# Swapping side chains on a minibinder for a DUF4387 domain-containing protein

The target is a DUF4387 domain-containing protein.

Target sequence: MSKLVELASTIRSKNAGVDHITFDILFSDPAAYEQVKASHVLTPERVAGLYHVAPERVVRFVTFDPARAIKFTIRRDQPSGSPGEGDVMGSQQYAPLLDLEVSG

Starting binder sequence: SIYDEIIEKLKGLNTEERLAELRKLILIISDLETEEEFEEFERFLFRLIREFKDDKEVVELVIDLYYFRKPEAKIKLNN

Predicted structure:
Amino acid sequence: MSKLVELASTIRSKNAGVDHITFDILFSDPAAYEQVKASHVLTPERVAGLYHVAPERVVRFVTFDPARAIKFTIRRDQPSGSPGEGDVMGSQQYAPLLDLEVSG
Amino acid sequence: SIYDEIIEKLKGLNTEERLAELRKLILIISDLETEEEFEEFERFLFRLIREFKDDKEVVELVIDLYYFRKPEAKIKLNN
Repeated sequence: MSKLVELASTIRSKNAGVDHITFDILFSDPAAYEQVKASHVLTPERVAGLYHVAPERVVRFVTFDPARAIKFTIRRDQPSGSPGEGDVMGSQQYAPLLDLEVSG
Repeated sequence: SIYDEIIEKLKGLNTEERLAELRKLILIISDLETEEEFEEFERFLFRLIREFKDDKEVVELVIDLYYFRKPEAKIKLNN
């Protein structure tokens, strides 16, 4: 059992336009990439739950094997996001991904 | 430009190191917002093909990136 932060070489979030956030997870180790994909720790449903958004707000979710990358984009429902986690979501948008438990 | 710096760095690397650096271009794709930025990135990819034409694995990865380069929102909306 490993955490996503231990398997990924890069975990990044970035605003995309005025109301979208794009996440990039890159893997330098091919085995780690395959482990994460097979675990289903990252799915549209899992990320929607993790970020407290309706499932249709995960407007893109893609795996790009040539770069060993997983990318997804969330459309924010409102500027503050979750009221109870406003400061965290505003300053560390990728933070909920770091401790995800990956089987294998 | 940042693209010029990348090309110069790659010239000093072997194929495996070049591939590792080029996989990170996925991050730049996420940063592209304007038509001018997309066009500049496209020109950069063509430069990579010219500069590294004898490095087959580099060319293959650049071609894959070229086809992936479209804005993520456009790809979803056109589906």

Every structure here is a computed model, and every binding outcome is a prediction from those models, not a measurement.

## 1. K24R+L27P+D64Y

The predicted consequence of K24R+L27P+D64Y is greatly weakened binding, so the starting design stays. The mutant cannot be placed reliably on the target. Beforehand, binder Leu27 rests against target Arg12, Asp24 and Leu26, with a backbone hydrogen bond to Arg12. Binder Asp64 lies against target Phe64 and Pro66, while binder Lys24 only grazes target Leu26. Proline lacks the amide hydrogen that a helix relies on, making L27P in helix 2 a natural suspect, though the swaps are not tested separately.

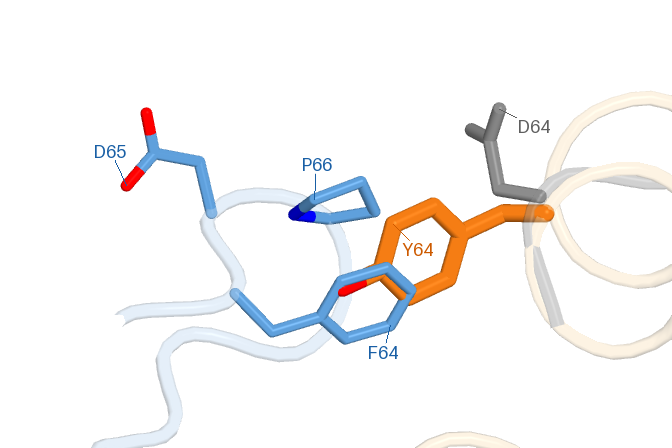
D64Y laid onto the earlier design's pose, with the old side chain gray, the new one orange, and target Phe64, Asp65 and Pro66 blue. In every panel, a dashed line is a polar contact in that particular model; the description keeps to bonds found in a majority of the models.

## 2. E42K+E60K

With E42K+E60K on the binder, predicted affinity increases, and this mutant becomes the best design so far. Position 42 in helix 3 and position 60 in helix 4 make no lasting contact with the target, before or after. Elsewhere, binder Ile75 loses touch with target Arg60. The contacts do not explain the gain. Turning two glutamates into lysines makes the binder's net charge less negative, which might matter within its own fold or at longer range.

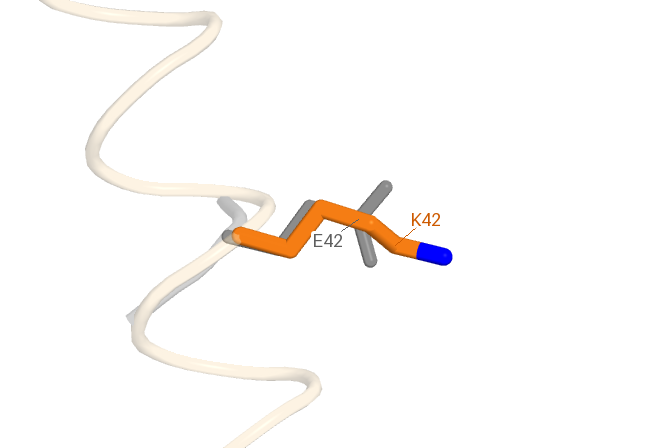
E42K, with no target residue near enough to be drawn.

## 3. R23V+E33D+P71M

For R23V+E33D+P71M, predicted affinity is sharply down, and the swaps are dropped. Binder Arg23, in helix 2, hydrogen-bonds to the backbone of target Pro66 and lies along target Ala67 and Arg68. Valine is short and has no side-chain donor, and it keeps only the Ala67 contact. Binder positions 33 and 71 remain marginal.

Binder Ile26 also loses target Leu26 and Ala69, and binder Leu61 loses target Pro66, although binder Ile75 regains target Arg60. Removing the arginine may loosen the surrounding patch, but this mutant does not isolate that effect.

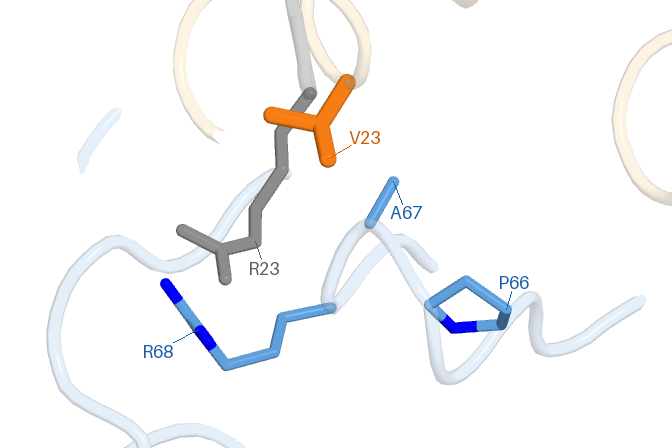
R23V beside target Pro66, Ala67 and Arg68.

## 4. R23V+E33L

Introducing R23V+E33L greatly lowers the binder's predicted affinity, and the best design so far stands. No dependable bound arrangement emerges. Binder Glu33, in a loop, only brushes target Lys14 beforehand, whereas binder Arg23 has its hydrogen bond to the target backbone to lose. That makes R23V, shared with the previous mutant, the likelier cause.

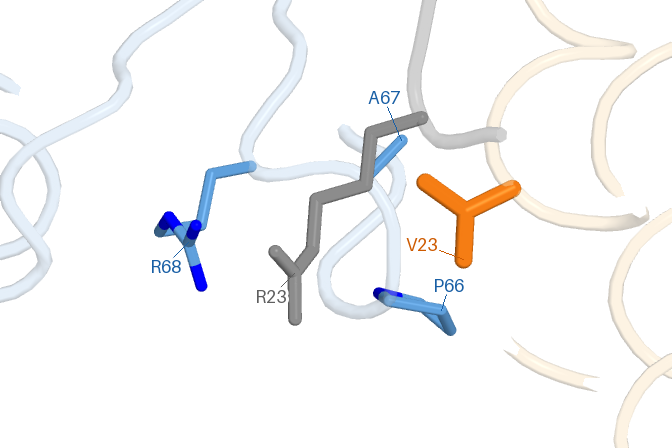
R23V, with target Pro66, Ala67 and Arg68.

## 5. R23A

The predicted effect of R23A on binding, judged against the best design so far, is a large reduction, so Arg23 stays. Alanine still touches target Ala67 but gives up the hydrogen bond to Pro66 and the contact with Arg68. Binder Ile26 also loses target Leu26, while binder Pro71 settles against target Arg60.

This single swap shows that binder Arg23 matters in itself. Its proximity to the like-charged target Arg68 looks unfavorable, but its reach and its bond to the backbone apparently outweigh any repulsion.

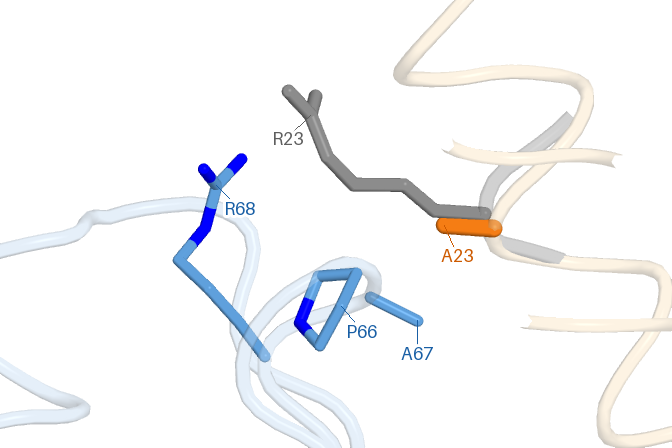
R23A next to target Pro66, Ala67 and Arg68.

## 6. L27F

L27F results in much weaker predicted binding and is not kept. Binder Phe27 meets the same target residues as the leucine: Thr10, Arg12, Asp24 and Leu26. However, the backbone hydrogen bond to target Arg12 disappears, and neighboring binder Ile26 parts from target Leu26 and Ala69. The larger, rigid ring may prop helix 2 away from the target's strands. Extra hydrophobic surface is of little use if its shape disturbs the neighbors.

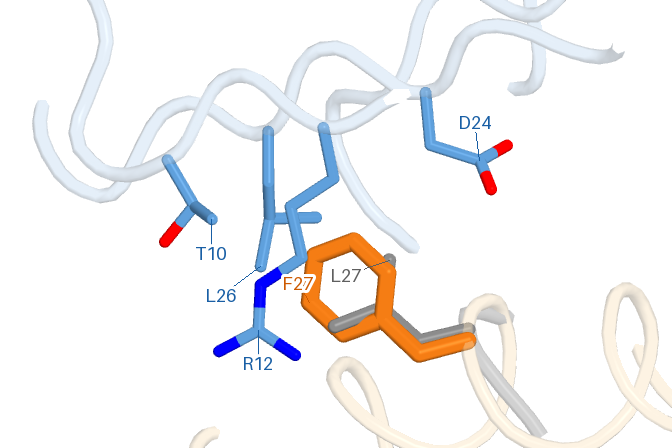
L27F among target Thr10, Arg12, Asp24 and Leu26.

## 7. D31E+F68R+N78E

With D31E+F68R+N78E, modelled affinity falls far below that of the best design so far, and the mutant is discarded. It finds no convincing position on the target. Beforehand, binder Asp31 forms a salt bridge with target Arg12 and touches Lys14, binder Phe68 nestles against target Val62, Phe64 and Lys71, and binder Asn78 touches target Val18. Arginine at 68 would bring positive charge to a largely nonpolar patch beside a lysine, and a longer acid at 31 could misalign the salt bridge. Any of the swaps may contribute.

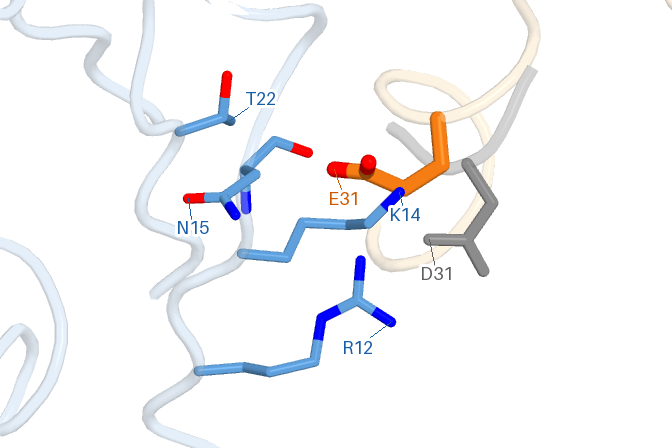
D31E laid onto the earlier design's pose, near target Arg12, Lys14, Asn15 and Thr22.

## 8. D64F+E72D+N78H

Predicted affinity is down for D64F+E72D+N78H, and none of these swaps carries forward. The binder's new phenylalanine meets target Phe64 and Pro66, as the aspartate does. Shortening binder Glu72 to aspartate, in helix 4, removes its salt bridge with target Arg60 and its contact with Thr73, suggesting that charge needs sufficient reach. Binder His78 lets go of target Val18, and binder Ile26 trades target Leu26 for Ala67. The cost cannot be assigned to one change.

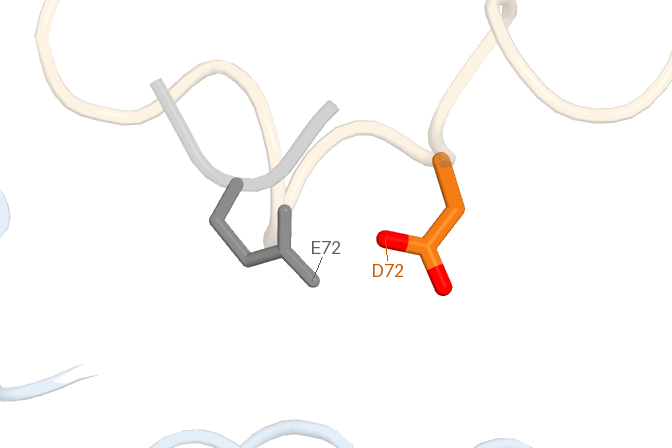
E72D with the old binder laid onto the new pose and no target residue close enough to draw.

## 9. I26Y+E72K

Introducing I26Y+E72K lowers predicted affinity, leaving the best design so far unchanged. Binder Tyr26 keeps the isoleucine's contacts with target Leu26, Phe64 and Ala69, adds Ala67 and hydrogen-bonds to Asp24. Meanwhile, binder Ser30 loses its own bond to target Asp24, binder Leu27 loses its backbone bond to target Arg12, and binder Phe68 leaves target Val62. The charge reversal at binder position 72 removes the salt bridge with target Arg60. A new hydrogen bond has to be weighed against everything lost around it.

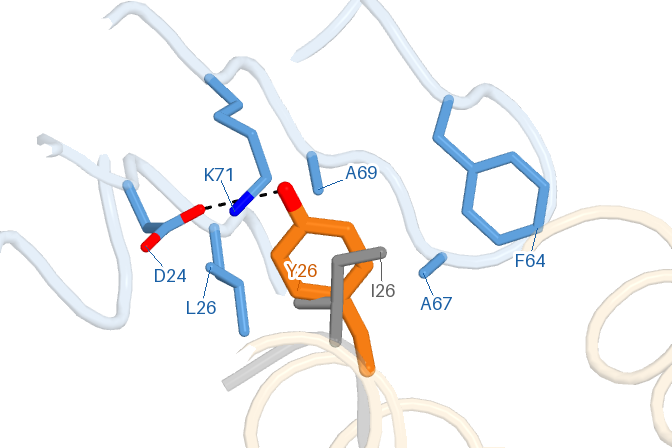
I26Y amid target Asp24, Leu26, Phe64, Ala67, Ala69 and Lys71.

## 10. F68W+E72Y

The computed effect of F68W+E72Y is a large reduction in binding, and both swaps are dropped. Binder Trp68 retains target Val62, Phe64 and Lys71 as neighbors. Binder Tyr72 still leans on target Arg60, but it has no charge for a salt bridge and no longer touches target Thr73. The missing bridge may be responsible, or tryptophan may fit poorly despite touching the same residues.

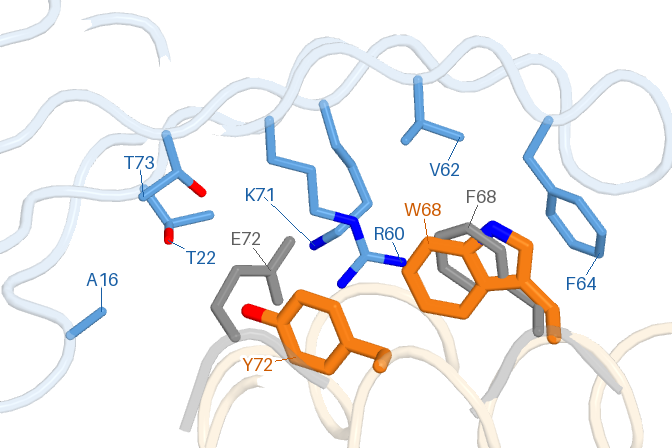
F68W+E72Y with target residues including Arg60, Val62, Phe64, Lys71 and Thr73.

## 11. I26M

The consequence of I26M is stronger predicted binding, and this mutant becomes the best design so far. Binder Met26, in helix 2, keeps target Leu26, Phe64 and Ala69, reaches Ala67 as well, and gains a backbone hydrogen bond to target Lys71. Isoleucine branches close to the backbone, whereas methionine is longer, flexible and comfortable in helices. It plausibly molds itself to this nonpolar patch without displacing its neighbors.

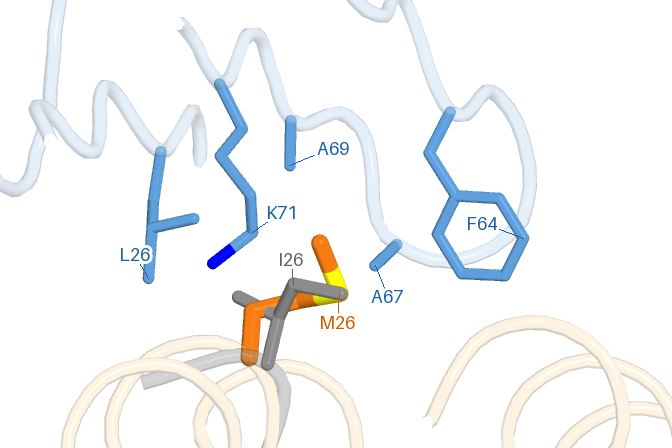
I26M with target Leu26, Phe64, Ala67, Ala69 and Lys71.

## 12. M26W+L27D

With M26W+L27D on the binder, predicted affinity decreases steeply, so Met26 and Leu27 stay. The modelled placement is too uncertain to read new contacts from. Tryptophan may be too bulky for the space between target Leu26, Phe64, Ala67 and Ala69. Aspartate at binder position 27 would replace a nonpolar contact with a negative charge beside target Asp24. Either could disrupt the seating of helix 2.

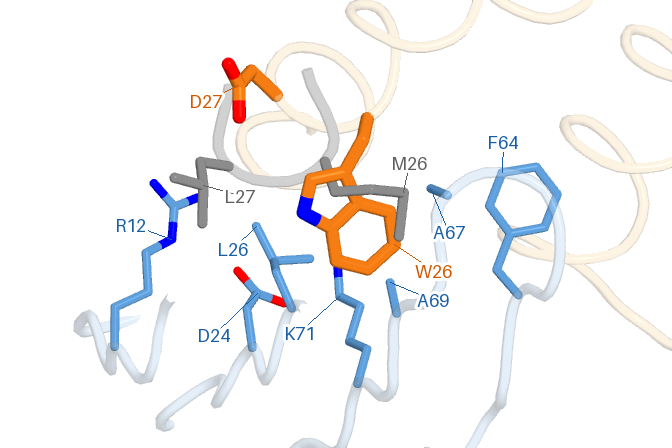
M26W+L27D with target residues including Arg12, Asp24, Leu26 and Phe64.

## 13. L19K+D64S+P71K

For L19K+D64S+P71K, predicted affinity is up, and all three swaps enter the best design so far. Binder position 19 has no stable target contact in either form. Binder Ser64 keeps target Pro66 but loses Phe64, and binder Lys71 puts a like charge near target Arg60. Binder Ile75 returns to that arginine, while binder Leu65 eases off target Phe64 and binder Met26 loses its backbone bond to target Lys71.

These contacts do not account for the improvement. Removing a proline may steady helix 4, and the net charge moves in the same direction as with E42K+E60K, but neither idea is tested alone.

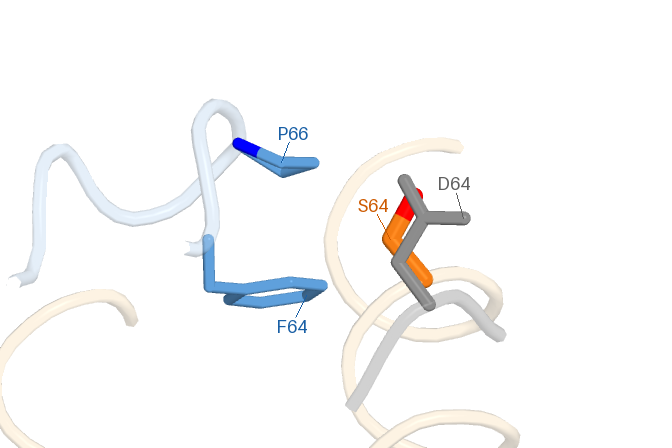
D64S beside target Phe64 and Pro66.

## 14. F38Y

Introducing F38Y keeps predicted affinity about the same, and the swap is not adopted. Binder position 38, in helix 3, makes no sustained contact with the target as either phenylalanine or tyrosine. Adding a hydroxyl to a ring away from the interface appears to be tolerated without offering an advantage.

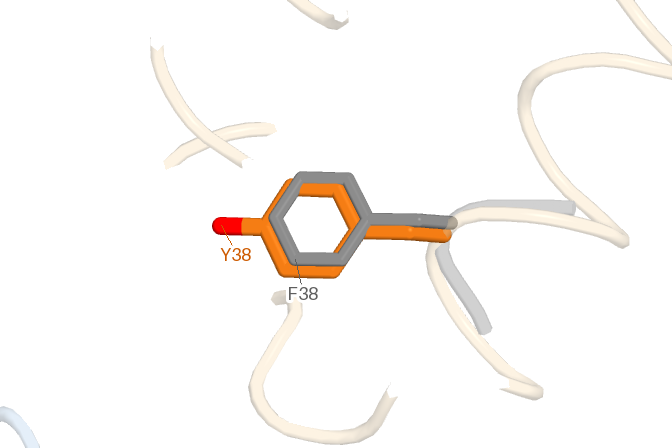
F38Y, with no target residue within drawing distance.

## 15. F68M

Judged against the best design so far, F68M brings a reduction in predicted binding, so Phe68 stays. Methionine at this helix 4 position still reaches target Phe64 and Lys71 but misses Val62. The broad, flat phenyl ring probably covers these strand residues better than a slender chain does. The methionine that helps at binder position 26 is therefore no general recipe for nonpolar sites.

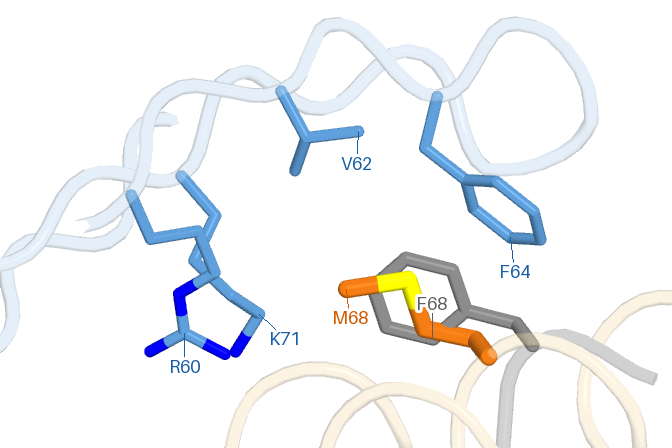
F68M near target Arg60, Val62, Phe64 and Lys71.

## 16. R23H+E33V+E72D

R23H+E33V+E72D leads to greatly weakened predicted binding and is set aside. There is no trustworthy bound model to inspect. Histidine is probably too short to reproduce the bond from binder Arg23 to the backbone of target Pro66, and aspartate at binder position 72 may again fall short of target Arg60. Binder Glu33 only skims target Ala16 and Gly17 beforehand, so it has less direct contact to lose.

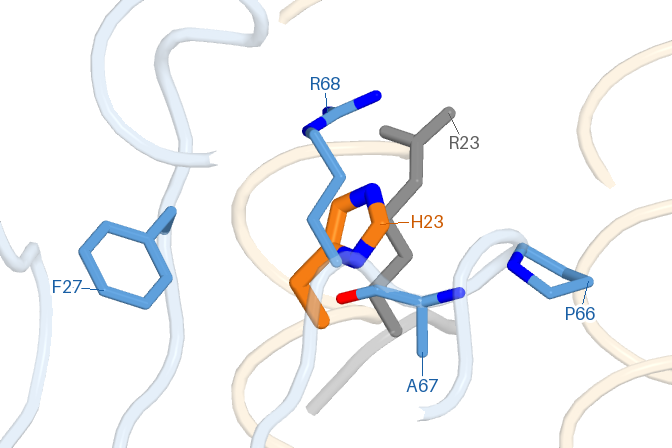
R23H with target Phe27, Pro66, Ala67 and Arg68.

## 17. K71I+I75W

With K71I+I75W, computed affinity roughly matches that of the best design so far, which is retained. Binder Ile71 removes the like charge near target Arg60 and hardly contacts it. Binder Trp75 keeps target Arg60 and extends to Val59. Both changes look useful on paper, so either this part of helix 4 is permissive or the swaps have effects that cancel.

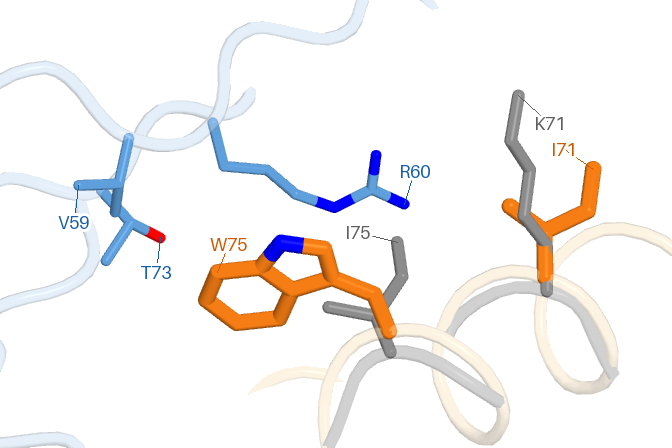
K71I+I75W near target Val59, Arg60 and Thr73.

## 18. R23L+L65S+E72D

Predicted affinity is far down for R23L+L65S+E72D, and the mutant is dropped. Its position on the target is unresolved. Leucine's side chain cannot replace the hydrogen bond from binder Arg23 to target Pro66, and E72D puts the salt bridge with target Arg60 at risk. Binder Leu65 has only a glancing contact with target Phe64, although serine there could also destabilize helix 4.

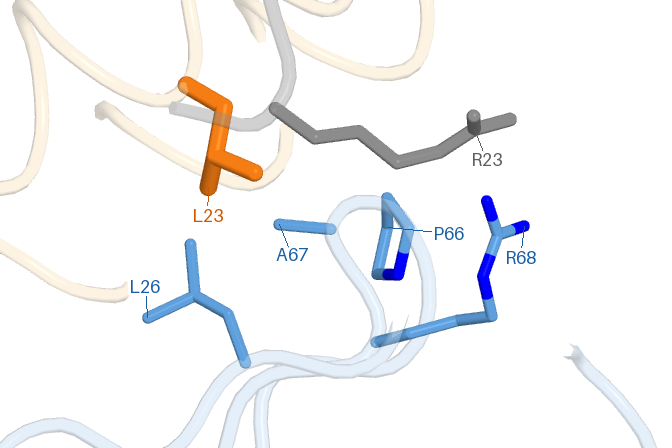
R23L with target Leu26, Pro66, Ala67 and Arg68.

## 19. R23F+L27V

Introducing R23F+L27V sharply lowers predicted affinity, and neither swap is kept. Again, no reliable complex emerges. Phenylalanine at binder position 23 offers bulk but no donor for the backbone of target Pro66. Valine at 27 is shorter than leucine and less suited to a helix, so it may fail to span target Thr10, Arg12, Asp24 and Leu26. Their separate costs are unknown.

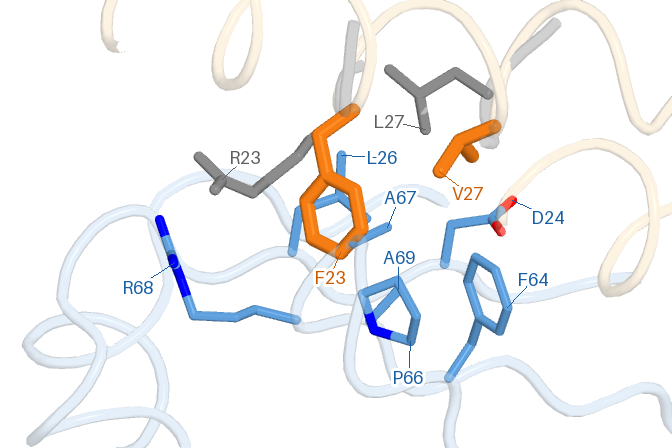
R23F+L27V laid onto the earlier design's pose, with target residues including Asp24, Leu26, Pro66 and Arg68.

## What the target asks of a binder

The best design overall is mutant 13, which carries L19K+I26M+E42K+E60K+D64S+P71K and is predicted to bind far better than the starting design, with a confidently modelled interface.

Final binder sequence: SIYDEIIEKLKGLNTEERKAELRKLMLIISDLETEEEFEEFKRFLFRLIREFKDDKEVVKLVISLYYFRKKEAKIKLNN

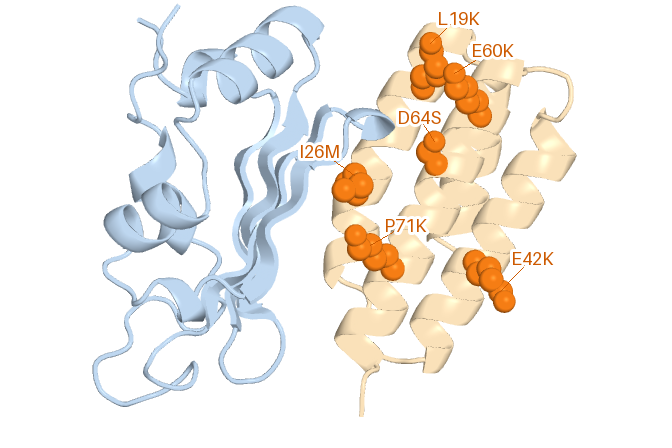
The whole final complex, with the target pale blue, the binder pale orange and side chains that differ from the start as orange spheres.

The predictions favor an interface carried by binder helices 2 and 4. On helix 2, they favor arginine at 23 to reach the backbone of target Pro66, a flexible methionine at 26 against target Leu26, Phe64, Ala67 and Ala69, and leucine at 27 across the target's strands. Single swaps support each of these choices. Binder Ser30 hydrogen-bonds to target Asp24 and Lys71, and binder Asp31 forms salt bridges with target Arg12 and Lys14, so a small hydroxyl and an acid look worth keeping, though neither is tested alone.

On helix 4, the predictions favor phenylalanine at 68 over target Val62, Phe64 and Lys71. They also appear to favor glutamate at 72 for its salt bridge with target Arg60, although every swap there comes with others. The more positive charge and the removal of binder Pro71 accompany predicted gains, but only within groups of swaps.

The models argue against replacing binder Arg23 or enlarging Leu27 to a ring and, less directly, against proline or an acid at 27, a positive charge at 68, and shortening, neutralizing or reversing the acid at 72. Above all, they favor side chains that fill the nonpolar patch around target Leu26 and Phe64 while leaving the surrounding hydrogen bonds and salt bridges in place.